# Tuning a minibinder against a LuxR-type helix-turn-helix protein

The starting design is a helical minibinder of 94 residues: SKLEELRRLYRRMGRSMDEAERRFLERQIERFYELVRESGEFNEEIVERFAERAMRNYDSVVREDPELREFSREDGENILRRMIRLSREVLSSS

Its target is an HTH luxR-type domain-containing protein from Hyphomicrobiales, possibly just one domain of it: MSCAEGCAMNHADRPSRIPLTRTELKCLRYVAQGWSDDEIGRSLILSRQEVESVLTNTINKLGTPNRSAAVAKADRLGLFSESLSGNPYPEATDHKKWS

Here is the predicted structure of the unmutated complex.
Amino acid sequence: MSCAEGCAMNHADRPSRIPLTRTELKCLRYVAQGWSDDEIGRSLILSRQEVESVLTNTINKLGTPNRSAAVAKADRLGLFSESLSGNPYPEATDHKKWS
Amino acid sequence: SKLEELRRLYRRMGRSMDEAERRFLERQIERFYELVRESGEFNEEIVERFAERAMRNYDSVVREDPELREFSREDGENILRRMIRLSREVLSSS
């Protein structure tokens, strides 16, 4: 009985994705780049309070104790390579070769 | 004018957005300014009416647009919340 139903290990939950919003991911990327909350807010048209709230939600969604840990976990999970800023091969961009 | 200031702020929001976010924002800007135009006023009541309608109609806007197929509800709520905050800040500015 349990073998037939447990063989897939809760098939609906095995790979859990943490759904960061686009804004959450952008804010976390800027934190990873060393931007201050004021700089992030000016870039994204967010108030300082909104930046703090977005990053707090991000930290909580990732289950980490602070921003540095959140950045590290997002990087490990591949969350930064997902979209527009993501060049899958950043060291192979050749921008360094041409610049 | 306050409406010109608000439109400028919304355009600045869009500069940092991807294509799906910008498409959603543009649709919401159109709906907001249509509501302002129909009422002839820009005040807190109109902002509240926009906020209520935008949340009520959210699924139909997203579901009917193939460019918003991967657009999450939480992404849209973030954009709407920011639009509403900016509108209120412009209204309260002297």

All structures and binding effects here are computed, and none is measured.

The binder's Asp18 and Asp75 form salt bridges with target Arg22, while its Glu21 pairs with target Lys26 and its Glu74 with target Lys61. Binder Arg12, Met13 and Leu86 rest against target Ile45. From helix 4, Arg82 and Arg85 hydrogen-bond to the backbone of target Leu44 and Ile45, respectively, and Arg85 also pairs with target Glu50.

Each mutant is made from the best design so far and compared with it. Residues belong to the binder unless marked as the target's.

## Y10F/I29A/D75E/R81Q

What does Y10F/I29A/D75E/R81Q do to affinity for the target? It is predicted to raise it, and these changes are carried forward.

Glu75, one carbon longer than aspartate, keeps the contact with target Thr21 and the salt bridge to target Arg22, though not the hydrogen bond to that arginine's backbone. Gln81 newly grazes target Glu50, while positions 10 and 29 have no lasting target contact before or after. No single change can take the credit.

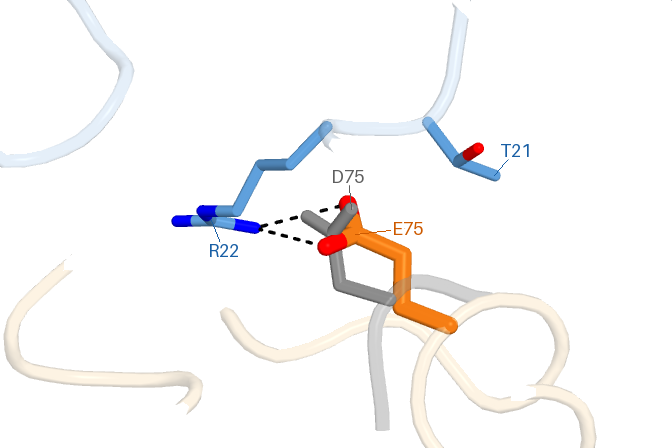
D75E beside target Thr21 and Arg22, with the old side chain gray, the new one orange and the target's residues blue. Dashes in these pictures mark polar contacts in a single prediction; a bond that most other predictions lack is treated as absent in the text.

## M17F/D18M/E74K/E75D

Is M17F/D18M/E74K/E75D harmful or helpful to the complex? Very harmful, by the prediction, which cannot place the binder reliably.

Met17 only brushes target Lys26, and Asp75 restores the starting residue. The likelier causes are Met18, which cannot form a salt bridge with target Arg22, and Lys74, which reverses the charge facing target Lys61.

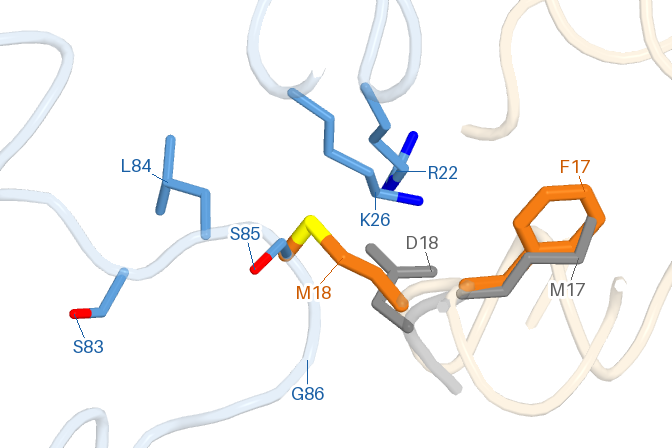
D18M and M17F laid onto the earlier pose, near target Arg22, Lys26 and Ser83 to Gly86.

## E74K/N78I/L86A

Would E74K/N78I/L86A hurt the binder's grip? Yes, binding is expected to weaken sharply, with no dependable pose.

Lysine at 74 might suit nearby target Glu24, but it forfeits the pairing with target Lys61. Ala86 offers target Ile45 less hydrophobic surface than leucine, and Ile78 replaces an asparagine that skims target Thr23 and Val54. Any of these could contribute.

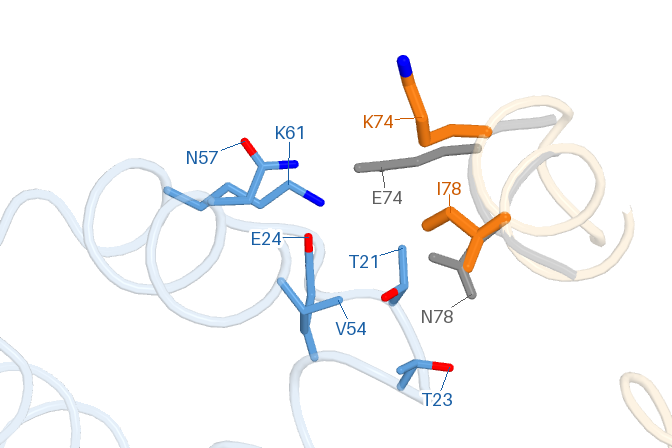
E74K and N78I laid onto the earlier pose, near target Thr21, Thr23, Glu24, Val54, Asn57 and Lys61.

## E19L/E75Q

Where does E19L/E75Q land relative to the best design so far? Far below it in predicted binding, and its placement is uncertain.

Glu19 has no regular partner on the target. Glutamine at 75 keeps glutamate's shape without its charge, so losing the salt bridge to target Arg22 is the more plausible cause.

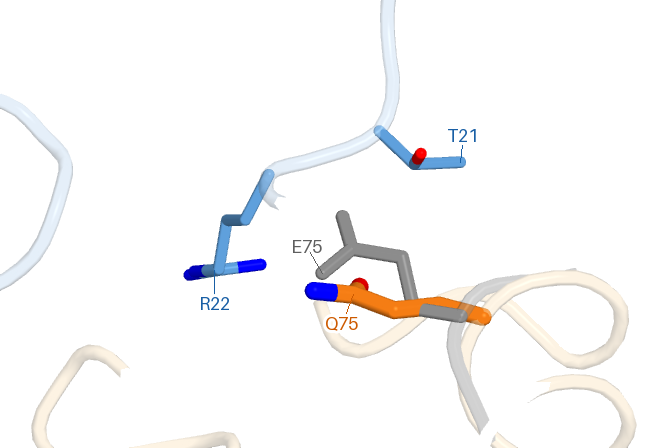
E75Q laid onto the earlier pose, beside target Thr21 and Arg22.

## E4R/Y33F/G76A

Is E4R/Y33F/G76A a better binder than the best design so far? No, it is modelled as a poorer one.

These positions, in helices 1, 2 and 4, have no persistent contact with the target in either design, so the contacts do not explain the decline.

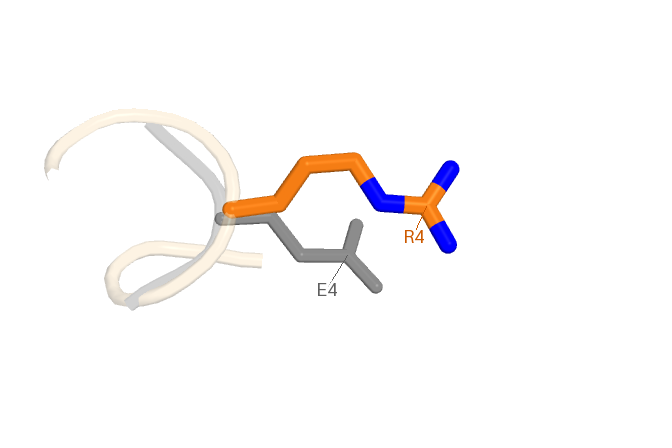
E4R with the old binder laid onto the new pose, where no target residue is close enough to draw.

## R12F/E21W/E74T

How does R12F/E21W/E74T affect affinity? The computed affinity falls steeply, and no trustworthy pose emerges.

Phe12 could in principle cover target Ile45 as arginine does. But Trp21 and Thr74 remove the acids paired with target Lys26 and Lys61, and the bulky tryptophan may also crowd target Arg22.

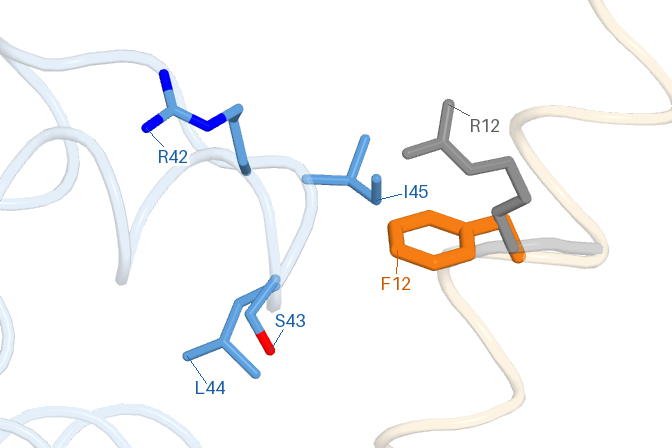
R12F laid onto the earlier pose, near target Arg42, Ser43, Leu44 and Ile45.

## M13L/E75A

Does M13L/E75A help or harm the complex? It is predicted to do great harm, leaving the docking unresolved.

Leu13 remains hydrophobic, which should suit target Ile45. Ala75, however, has neither the reach nor the charge to engage target Arg22, again suggesting that this acid matters.

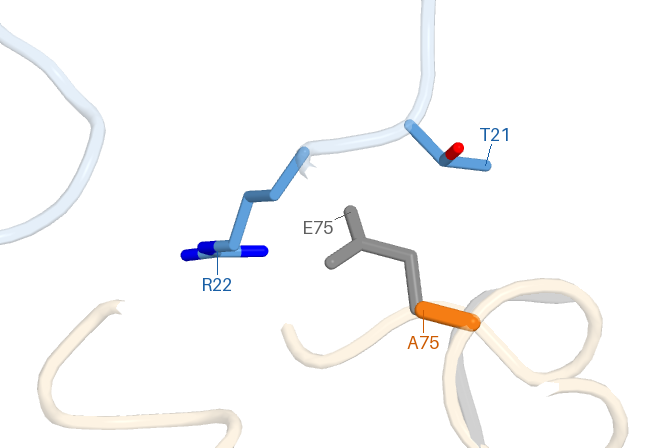
E75A laid onto the earlier pose, beside target Thr21 and Arg22.

## R12Y/D18L/Q81R/R85Y

Would R12Y/D18L/Q81R/R85Y loosen the binder's hold? Yes, severely in the model, which finds no convincing arrangement.

Leu18 cannot form a salt bridge with target Arg22, nor Tyr85 with target Glu50. Returning arginine to 81, near that glutamate, does not appear to compensate. The effect of Tyr12 beside target Ile45 cannot be separated from the rest.

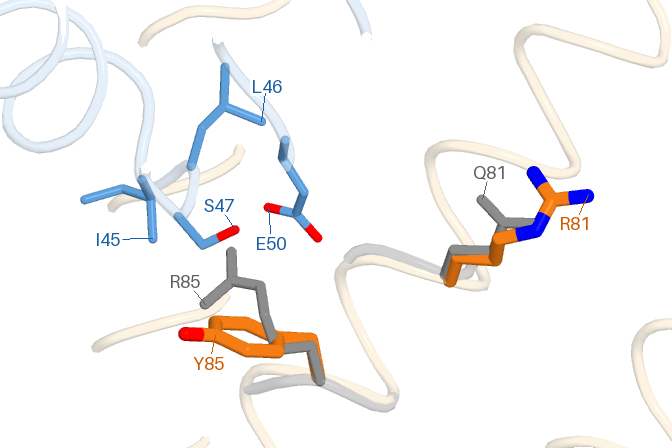
R85Y and Q81R laid onto the earlier pose, near target Ile45, Leu46, Ser47 and Glu50.

## E75Q/L86F

Where does E75Q/L86F stand against the best design so far? Below it in predicted binding.

The binder adopts a different pose. Gln75 loses target Thr21 and Arg22, while Phe86 leaves target Ile45 for target Ala32, Gln33 and Gly34. The missing charge, the larger ring or both may dislodge the original arrangement.

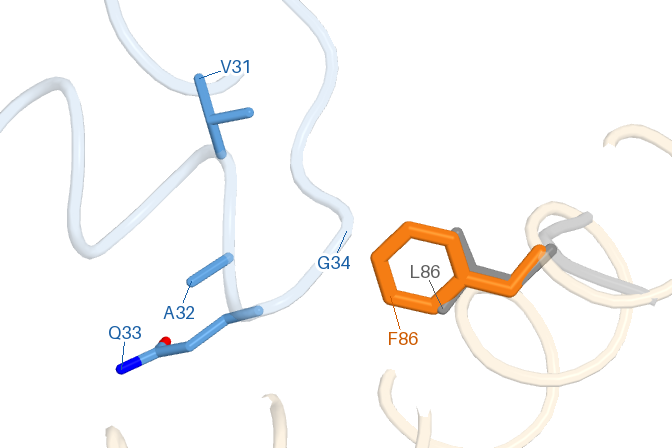
L86F with the old binder laid onto the new pose, near target Val31, Ala32, Gln33 and Gly34.

## A20V/R85E

Does A20V/R85E make a better binder? No, it is expected to be far poorer, without a credible pose.

Ala20 only skirts target Arg22, though valine adds bulk there. Glu85 is the stronger suspect: it cannot donate arginine's hydrogen bond to the backbone of target Ile45, and it should repel target Glu50.

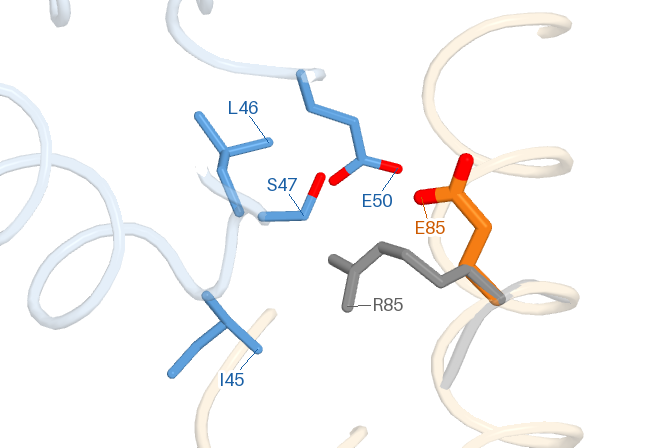
R85E laid onto the earlier pose, near target Ile45, Leu46, Ser47 and Glu50.

## S16T/E26D/Y33F

What happens to affinity with S16T/E26D/Y33F? It rises in the prediction, and this mutant becomes the best design so far.

Thr16 keeps serine's backbone hydrogen bond with target Lys26 and, with its extra methyl group, now meets target Leu44. The pose shifts, bringing Asp26, Phe10 and Ala29 against target Trp98, and Arg85 against target Leu46. Covering the tryptophan's large ring plausibly helps. Phe33 makes no sustained contact here and also appeared in a poorer mutant, so its role is unclear.

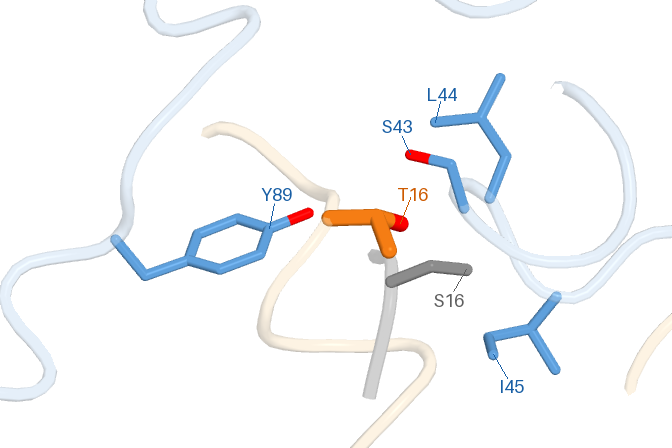
S16T near target Ser43, Leu44, Ile45 and Tyr89.

## R7K/F71L

Is R7K/F71L helpful or harmful? Helpful, as computed, and both changes are kept.

Where Arg7 only grazes target Trp98, Lys7 lies against it and hydrogen-bonds to its backbone. That gain may outweigh the losses: Leu71 makes lighter contact with target Arg22 than phenylalanine, and Asp26 no longer nestles against the tryptophan.

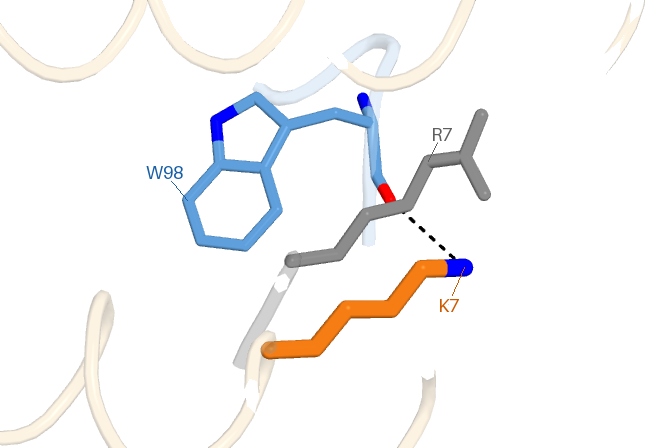
R7K beside target Trp98.

## L6A/E19P

Would L6A/E19P weaken the grip? No, predicted binding holds about steady, and the changes are not adopted.

Position 6 has no regular target contact either way, and Pro19 gives up only a faint touch on target Pro90. Elsewhere, Arg11 gains contact with target His95 and Glu30 with target Trp98, so added contacts need not bring a predicted gain.

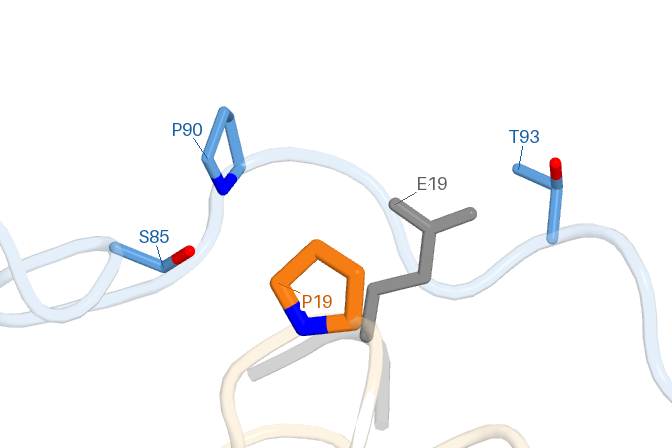
E19P near target Ser85, Pro90 and Thr93.

## R11K/E70I/L71D/R85L

How does R11K/E70I/L71D/R85L compare with the best design so far? Its modelled binding is far worse, and the pose is in doubt.

Ile70 removes a salt bridge to target Arg22, which the neighboring Asp71 apparently cannot make up for. Leu85 can neither pair with target Glu50 nor hydrogen-bond through its side chain to target Ile45. Lys11 is a milder change, replacing an arginine that leans on target Trp98.

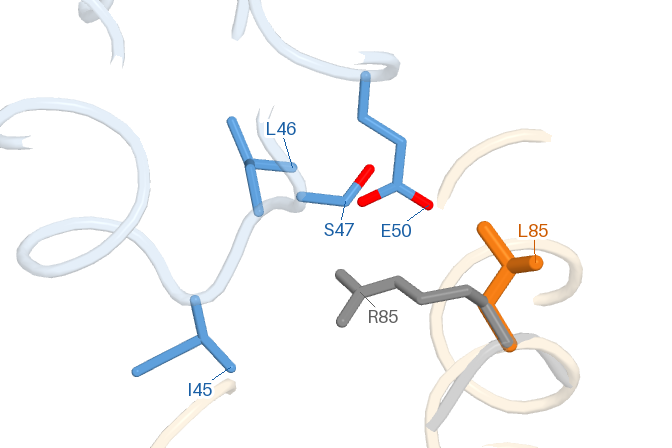
R85L laid onto the earlier pose, near target Ile45, Leu46, Ser47 and Glu50.

## L9A/E70D

Is L9A/E70D the better binder? No, it is predicted to be poorer.

In the loop, Glu70's salt bridge to target Arg22 gives way to a backbone hydrogen bond from Asp70, perhaps because the shorter acid cannot reach. Position 9 makes no lasting target contact, but trimming its leucine could loosen the binder's own fold.

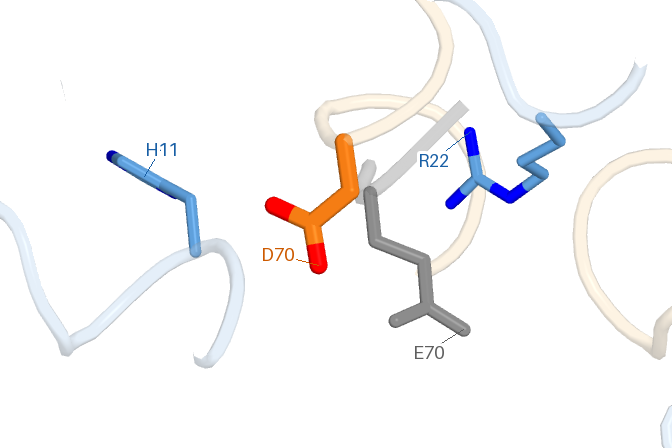
E70D near target His11 and Arg22.

## M13L/E34R

What does M13L/E34R do to affinity? It lowers the computed affinity.

Leu13 still touches target Ile45, and position 34 stays clear of the target. However, Arg12 loses target Ile45, and Asp26 trades a hydrogen bond with target Trp98 for a salt bridge with target Lys97. Arg37 gains a hydrogen bond to the backbone of target Ser99. The losses may count for more, but either change could be responsible.

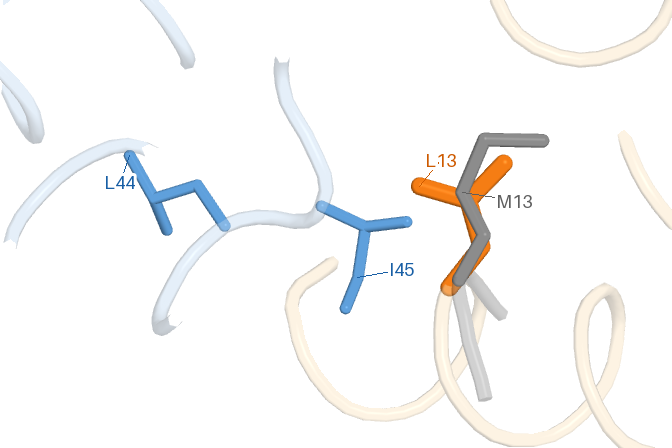
M13L beside target Leu44 and Ile45.

## K7I/R22V/R85H

Does K7I/R22V/R85H harm or help the complex? The predicted harm is large, and the binder finds no reliable position.

Ile7 lacks the amine that can bond to the backbone of target Trp98. Valine shortens the binder's own Arg22, which lies against target Tyr89. His85, shorter than arginine and mostly neutral, is probably a poor partner for target Glu50.

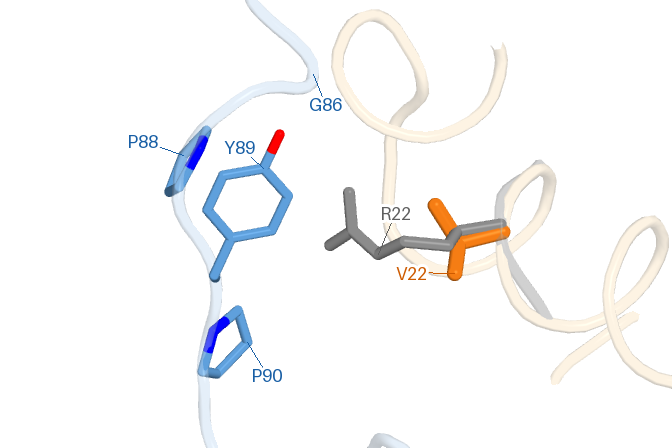
R22V laid onto the earlier pose, near target Gly86, Pro88, Tyr89 and Pro90.

## What this target wants

The best design overall combines Y10F/I29A/D75E/R81Q, S16T/E26D/Y33F and R7K/F71L. Its predicted binding is far better than the start's, and its interface is confidently modelled.

Its sequence is: SKLEELKRLFRRMGRTMDEAERRFLDRQAERFFELVRESGEFNEEIVERFAERAMRNYDSVVREDPELRELSREEGENILQRMIRLSREVLSSS

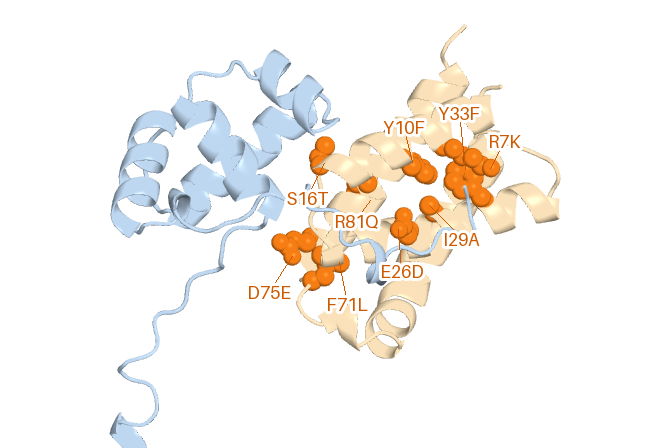
The final complex, with the target pale blue, the binder pale orange and side chains that differ from the start as orange spheres.

The predictions favor acids facing the target's basic residues: Asp18, Glu70 and Glu75 around target Arg22, Glu21 at target Lys26, and Glu74 at target Lys61. They also favor keeping arginine at 85, where one long side chain reaches both the backbone of target Ile45 and the charge of target Glu50. Arg82, never varied, hydrogen-bonds to target Thr23 and Leu44.

The favored nonpolar contacts form two patches. Arg12, Met13 and Leu86 cover target Ile45, with Thr16 against target Leu44. Lys7, Phe10, Arg11, Ala29 and Phe33 surround target Trp98, offering rings, a small side chain and long hydrocarbon stems. Lys7 and Asp26 add hydrogen bonds there, and Glu30 pairs with target Lys97.

The predictions argue against neutralizing or reversing the acids around target Arg22, Lys26 and Lys61, and against replacing Arg85; shortening Glu70 also looks risky. Because every mutant carries several changes, these preferences are inferred from patterns, with the most consistent evidence at positions 75 and 85.